The target is an ACB domain-containing protein from Eukaryota.

Target sequence: MTEAQFNKAVWLIRNGPAVGDSSNETKLSFYKYYKQATVGDNNESQPWAVQLEASAKWKAWNSVRGMSKEDAMKAYVDLLAKDDPNWEQHPALKDYKA

Starting nanobody (VHH), with each chain numbered sequentially: EVQVVESGGGLVQPGGSLRLSCAASGFGFFGGSNAIAWYRQAPGNQHERVAIIGALGFVDYPDSVKGRFTISRDNAKNTGYLQMNSLKSEDTAVYYCARRRDFFGDGDDLDYWGQGTQVTVSS

Here is the predicted structure of the unmutated complex.
């Protein structure tokens, strides 16, 4: 159930229509939960500080160390639902194949 | 399907300016927020990246164009721009816009490329 919803949410985020600008905080929150859900704890070397985007991504993923993959999947879906409570009825999902 | 189209190229005298546009369609929920890069290729040369703006808004330029080129984006229009000032003959090339498929993946792979727009700097 949770993984099925997560896969659908990830598909919608990647393939649904653009909805304008999102804050960097929102982008990084989707990123950190995605990485925690698909990989688990961040065991990558910290990028050099001058690599600004990579550093921001690394730090966001590192901030959720210890969160289970299942909890990360739920957090990802919950973040999407906060933005669009009816996301599971989004028309673009007609093209989704589980 | 994702489409990337460059425009704004042309013939300009040394010292002149051009503004290139990179329009895209078919990207997903964060579409306009993915990284946008500009590359150029002169005959016989490899592609050279001349500007990149990341999904989080950070920019980078090689020394050859730093201070002369400025990358920007309008996420609402899903369009990137390259303002090229103080153009030199060595800037003559086909300019390509490239865009990252996925903010959530690792690395800087740019999967979607346009067909290119010619920039010629000649007196």
């Amino acid at each position: 159930m949770t993984e099925a919803q997560f896969n659908k949410a990830v598909w919608l985020i990647r393939n649904g229509p653009a909805v304008g600008d999102s804050s960097n905080e929102t982008k990084l929150s989707f990123y950190k939960y995605y990485k925690q859900a698909t990989v688990g704890d961040n065991n990558e070397s910290q990028p050099w500080a001058v690599q600004l985007e990579a550093s921001a991504k690394w730090k966001a993923w590192n901030s959720v160390r210890g969160m289970s993959k299942e909890d990360a999947m739920k957090a990802y879906v919950d973040l999407l639902a906060k933005d669009d409570p009816n996301w599971e009825q989004h028309p673009a999902l007609k093209d989704y194949k589980a | 399907e994702v489409q990337v189209v460059e425009s704004g190229g042309g013939l300009v005298q040394p010292g002149g300016s051009l503004r290139l546009s990179c329009a895209a369609s078919g990207f997903g929920f964060f579409g306009g927020s993915n990284a946008i890069a500009w590359y150029r290729q002169a005959p016989g040369n490899q592609h050279e990246r001349v500007a990149i703006i990341g999904a989080l808004g950070f920019v980078d330029y090689p020394d050859s164009v730093k201070g002369r080129f400025t990358i920007s984006r309008d996420n609402a229009k899903n369009t990137g721009y390259l303002q090229m000032n103080s153009l030199k003959s060595e800037d003559t090339a086909v300019y390509y816009c490239a865009r990252r498929r996925d903010f959530f993946g690792d690395g800087d792979d740019l999967d979607y490329w346009g067909q290119g727009t010619q920039v010629t700097v000649s007196s």

All structures and binding effects here are computed, not measured.

Step 1 makes F58→L and F104→P in the starting nanobody, which is the reference until something beats it. F58 in CDR2 rests on target L52 and E53, and F104 in CDR3 on target I13, F30, Y31 and Y34. The variant is predicted to bind worse and has no reliable pose. Proline probably cannot fill that aromatic pocket, though F58→L may contribute.

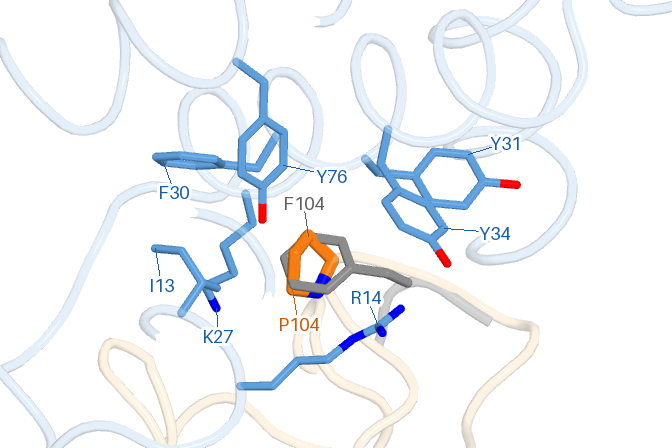
F104→P near target I13, F30, Y31 and Y34, with the old side chain gray, the new one orange and target residues blue. Only one of the repeated predictions is pictured each time, with dashes for its possible hydrogen bonds; some don't hold up in repeat predictions, and the text doesn't count them.

Step 2 pairs F58→M, beside target L52 and E53, with D106→K, where CDR3 forms a salt bridge to target K35. Predicted binding is about the same, and the reference stays. Methionine keeps both contacts, while lysine finds no steady partner, so the bridge seems dispensable in this design.

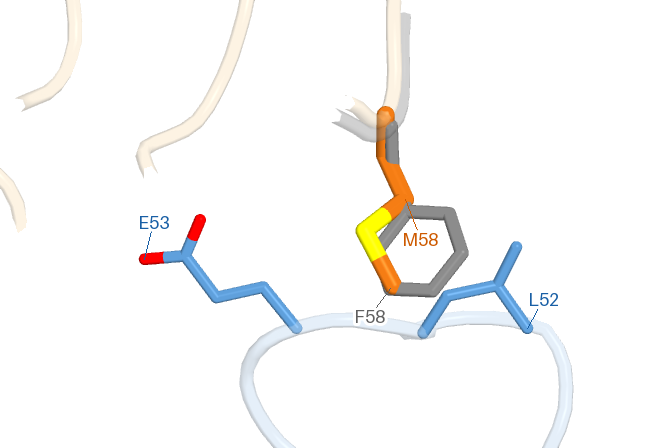
F58→M beside target L52 and E53.

Step 3 combines F29→Y, L56→Y, F103→E and F104→D. F29 in CDR1 touches target I13 and V19, L56 in CDR2 touches target N24, K27, L28 and E53, and F103 lies against target K27, Y31 and K57, next to F104's pocket. A far weaker binder is expected, and its placement is uncertain. Burying acids in place of two rings is a plausible cause.

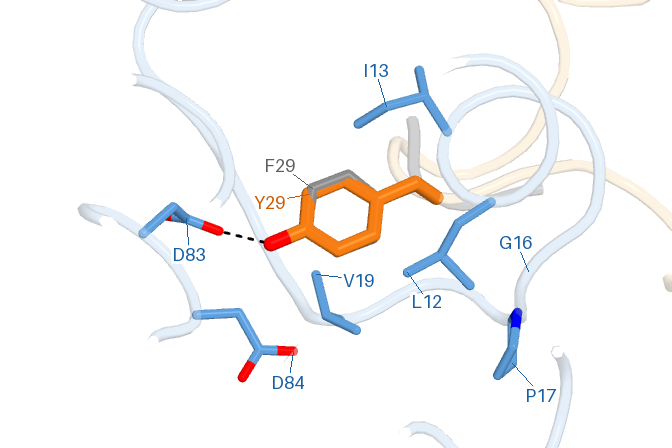
F29→Y near target I13, G16 and V19.

Step 4 tries A35→G, at a CDR1 position without steady target contact, and G54→Y, where CDR2 only grazes target E53. This is predicted to bind better and becomes the reference. Y54 packs against target E53, and binder F29, D102 and F103 gain contacts with target V19, R14 and L28, respectively. The ring probably fills spare space, although G35, still out of contact, could help indirectly.

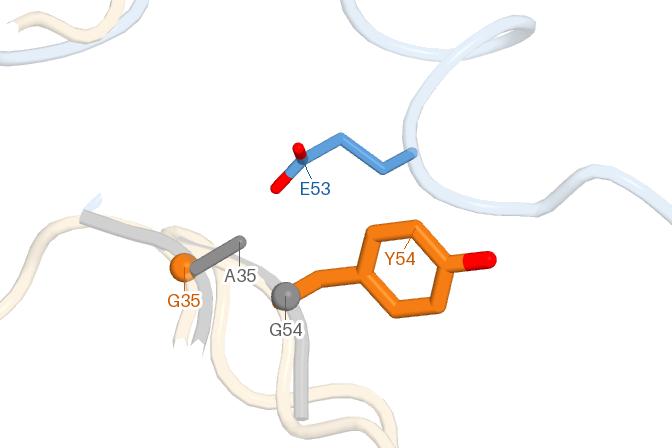
G54→Y and A35→G, shown with target E53.

Step 5 makes F27→L and L56→S. Binder F27 brushes target G16, P17 and A18, while L56 sits among target N24, K27, L28 and E53. Binding is predicted to be far worse, with no dependable pose. Serine may be too small and polar to cover target L28 and the carbon stems of its neighbours.

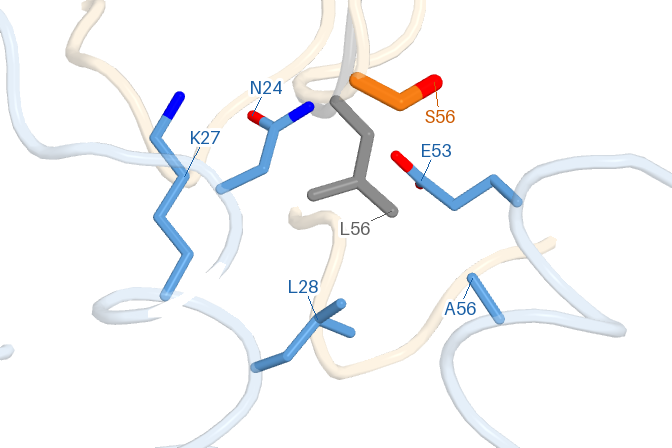
L56→S laid onto the earlier pose, near target N24, K27, L28 and E53.

Step 6 brings F58→V, at the contact with target L52 and E53, and R100→Q, at a CDR3 salt bridge to that same E53. The result is expected to be a weaker binder. V58 reaches only L52 and Q100 holds nothing steadily, though binder S33 now leans on target K27. Loosening the hold on E53 from both loops may be the cost.

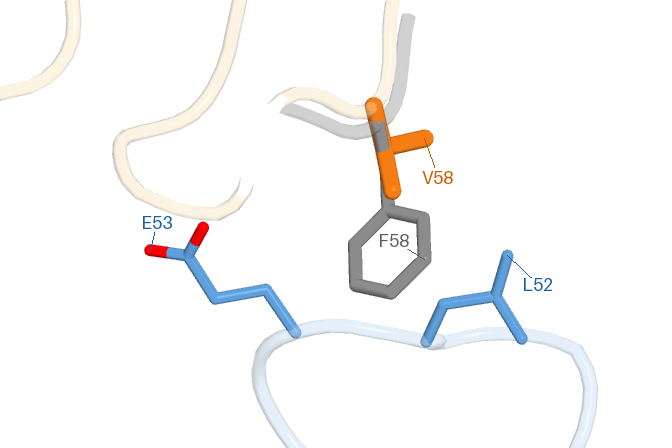
F58→V beside target L52 and E53.

In step 7 the edits are G28→V and R101→L. G28 makes backbone hydrogen bonds with target R14 and A18, and R101 hydrogen-bonds to target N15. The pair is predicted to bind far worse. No trustworthy pose shows why, but leucine cannot supply arginine's charge or side-chain hydrogen bonds, which may matter.

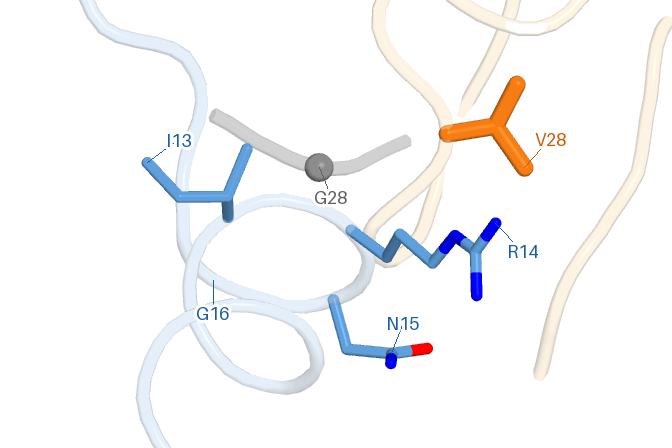
G28→V laid onto the earlier pose, near target R14, N15 and G16.

Step 8 makes F30→M, F58→I, R101→Q and F104→Y. Binder F30 touches target S22, K27 and F30, F58 covers target L52 and E53, R101 bonds to target N15, and F104's pocket now includes target Y76. A much weaker binder is expected, without a settled pose. The pocket may have no room for a hydroxyl, but any of these edits could be responsible.

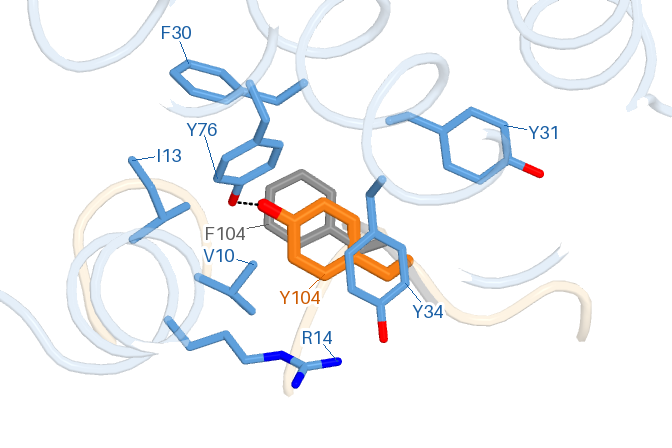
F104→Y among target I13, F30, Y31, Y34 and Y76.

Step 9 tests S33→N, which starts in faint contact with target K27, and D102→Y, at a salt bridge to target R14. It is predicted to bind worse. Both new residues pack against and hydrogen-bond to target K27, but the R14 bridge disappears, along with R100's bridge to target E53 and F29's backbone bonds to target G16 and V19. The gains apparently fail to cover the losses.

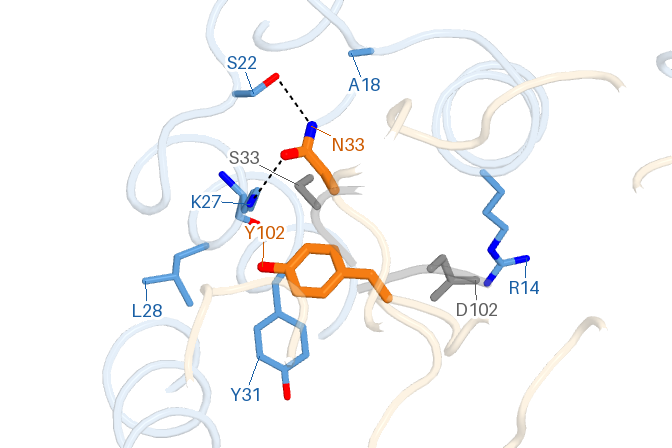
D102→Y and S33→N near target R14 and K27.

Step 10 pairs F29→Y, against target I13 and V19, with L56→K, against target N24, K27, L28 and E53. Predicted binding is far worse, and the pose is unresolved. A lysine beside target K27 could be repelled, although F29→Y may also hurt.

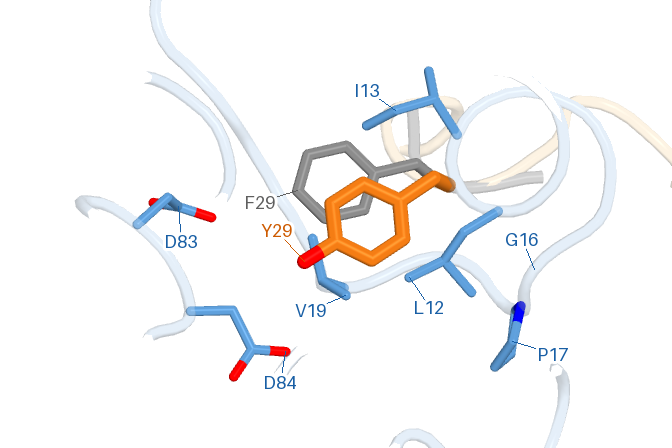
F29→Y near target I13, V19, D83 and D84.

Step 11 makes F103→I and G105→Y. Both old residues hydrogen-bond through the backbone to target K57, and F103 also lies on target K27, L28, Y31, E53 and K57. This is expected to be a stronger binder and takes over as the reference. Both backbone bonds survive, and I103 still covers target K27, Y31 and K57. Binder D106 gains packing on target Y31 and a salt bridge to K57, while R100 loses both its bridge to target E53 and its unfavorable closeness to K57. The benefit may come from CDR3 settling differently as a whole.

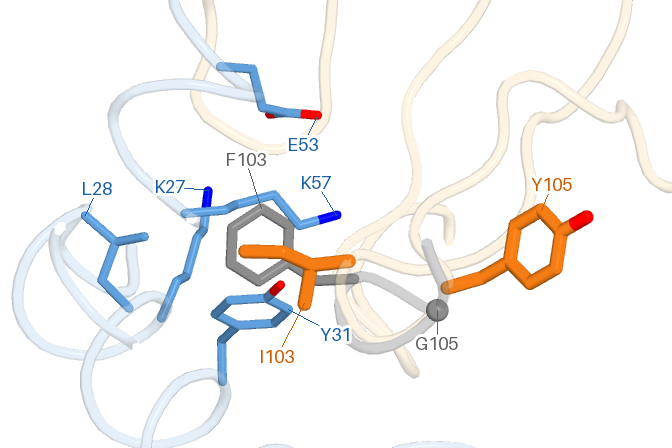
F103→I and G105→Y near target K27, Y31 and K57.

Step 12 tries L56→T, in the patch around target L28, and Y105→D, at the backbone bond to target K57. The variant is predicted to bind far worse and cannot be placed reliably. Threonine, shorter and more polar, probably cannot reproduce leucine's packing, though the aspartate's share is unknown.

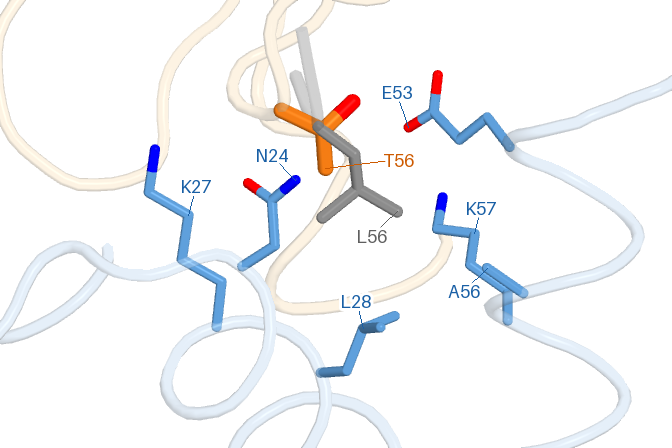
L56→T among target N24, K27, L28 and E53.

Step 13 combines F30→S, Y54→R, V59→T and Y105→G. Binder F30, Y54 and Y105 contact target K27, E53 and K57, respectively, and V59 has no steady partner. The expectation is a far weaker binder, with no clear pose. Removing three aromatic rings at once may cost both packing and loop shape.

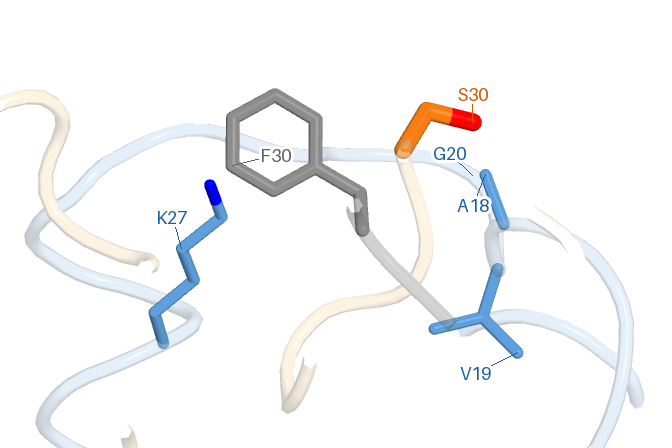
Binder F30→S near target A18, V19, G20 and K27.

Step 14 makes I103→L, against target K27, Y31 and K57, and F104→L, in the aromatic pocket. It is predicted to bind far worse. L103 loses target Y31 and the backbone bond to K57, L104 reaches only target R14 and Y34, and D106 stops packing on Y31. Hydrophobicity alone seems insufficient here, since the side chains must also match the site's shape.

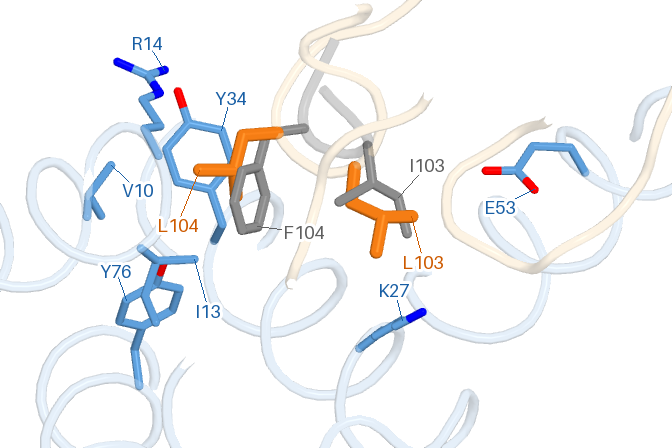
F104→L and I103→L near target R14, K27 and Y34.

Step 15 introduces S33→D, Y54→K, A55→Y and L56→V. S33 grazes target K27, Y54 rests on target E53, A55's backbone bonds to both, and L56 fills the adjoining patch. A much weaker binder is expected, and no convincing pose emerges. Rewriting three consecutive CDR2 residues likely disturbs their backbone bonds as well as their packing.

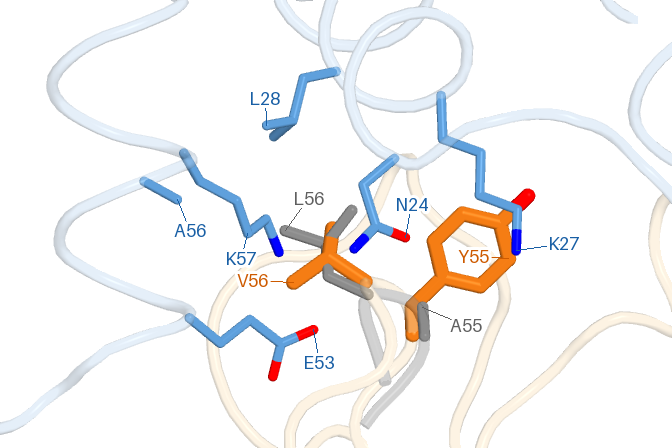
L56→V and A55→Y near target N24, K27, L28 and E53.

Step 16 pairs G32→Y, at a position with no steady contact, with D106→I, whose aspartate now engages target Y31, K35 and K57. Predicted binding is far worse. Y32 only skims target S22 and K27, I106 lies on target Y34, and Y105 loses its bond to target K57. The aspartate may matter more than in step 2 because it has gained partners, though Y32 could share the blame.

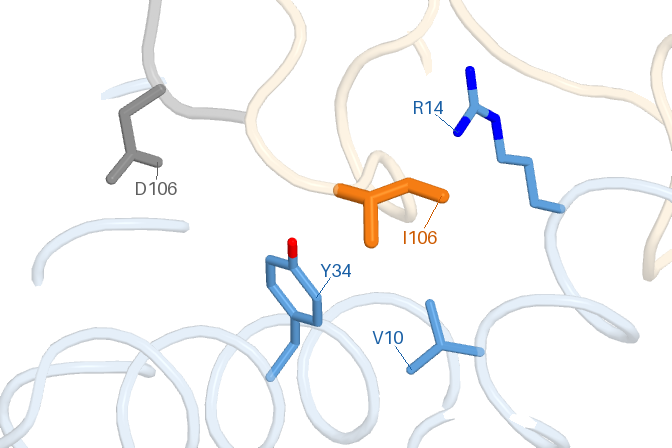
D106→I with the old binder laid onto the new pose, near target V10, R14 and Y34.

Step 17 makes F30→Y, G31→L, G32→Y and L56→Q. Binder F30 touches target K27, G31 brushes target A18, G32 has no steady contact, and L56 sits by target L28. This is predicted to bind far worse, with an uncertain pose. Crowding in CDR1 and the loss of leucine's packing are both plausible reasons.

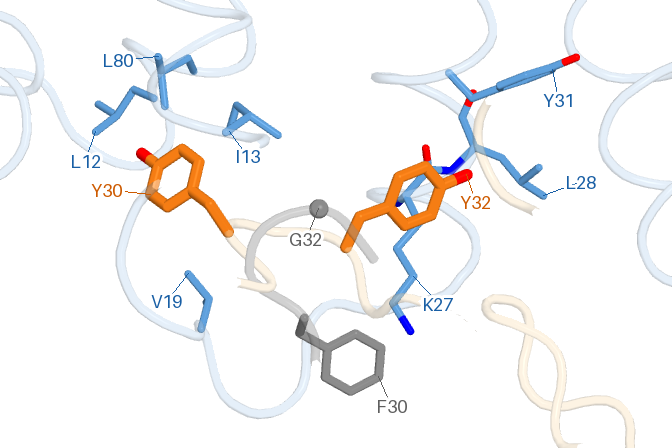
Binder F30→Y and G32→Y laid onto the earlier pose, near target I13, V19, K27 and Y31.

Step 18 combines G28→T, G32→I, S33→G and R101→K. G28 and S33 lightly touch target A18 and K27, respectively, while G32 and R101 have no steady partner in this reference. The variant is predicted to bind better and becomes the reference. T28 packs against target A18 and I32 against target I13 and F30, while G33 still grazes K27 and K101 remains free. R100 regains its bridge to target E53 and Y105 reaches target R14, though D106 no longer packs on target Y31. New hydrophobic contact from CDR1 is a likely contributor, but no edit is tested alone.

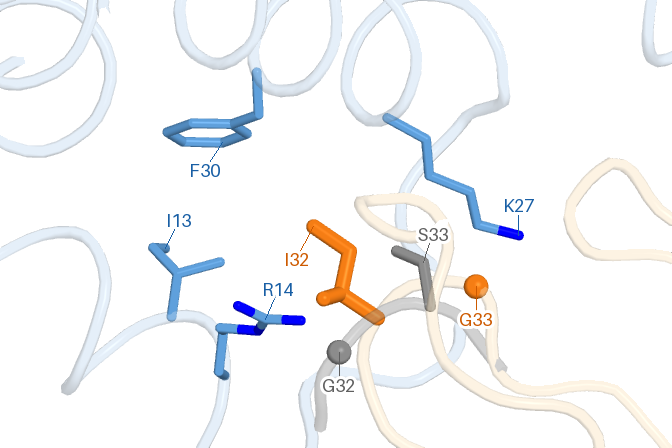
G32→I and S33→G near target I13, R14, K27 and F30.

That design is the best overall, carrying G28→T, G32→I, S33→G, A35→G, G54→Y, R101→K, F103→I and G105→Y. It is predicted to bind far better than the start, with moderate confidence in the modelled interface.

Final sequence: EVQVVESGGGLVQPGGSLRLSCAASGFTFFGIGNGIAWYRQAPGNQHERVAIIYALGFVDYPDSVKGRFTISRDNAKNTGYLQMNSLKSEDTAVYYCARRKDIFYDGDDLDYWGQGTQVTVSS

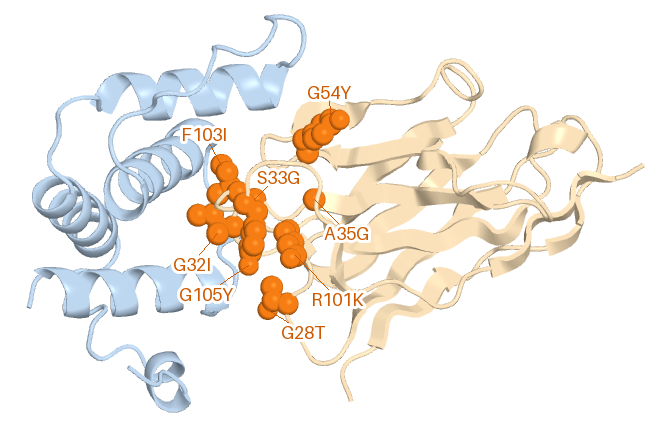
The final complex, with the target pale blue, the binder pale orange and side chains that differ from the start as orange spheres.

The predictions favor two hydrophobic anchors on the binder: F104 in the pocket of target I13, F30, Y31, Y34 and Y76, and L56 against target N24, K27, L28 and E53. Every variant replacing either is predicted to bind worse, though always with other edits present. Around them, the favored combination has isoleucines at 32 and 103, threonine at 28, tyrosines at 54 and 105, and a long nonpolar side chain at 58. The backbones of binder 55 and 56 stay hydrogen-bonded to target E53, and those of 103 and 105 to target K57.

The favored charges complement the target's, with binder D102 facing R14, D106 facing K35 and K57, and the seemingly less essential R100 facing E53. The predictions argue against shrinking the anchors or making them polar, removing several aromatic rings together, and giving up established salt bridges for extra contact with target K27.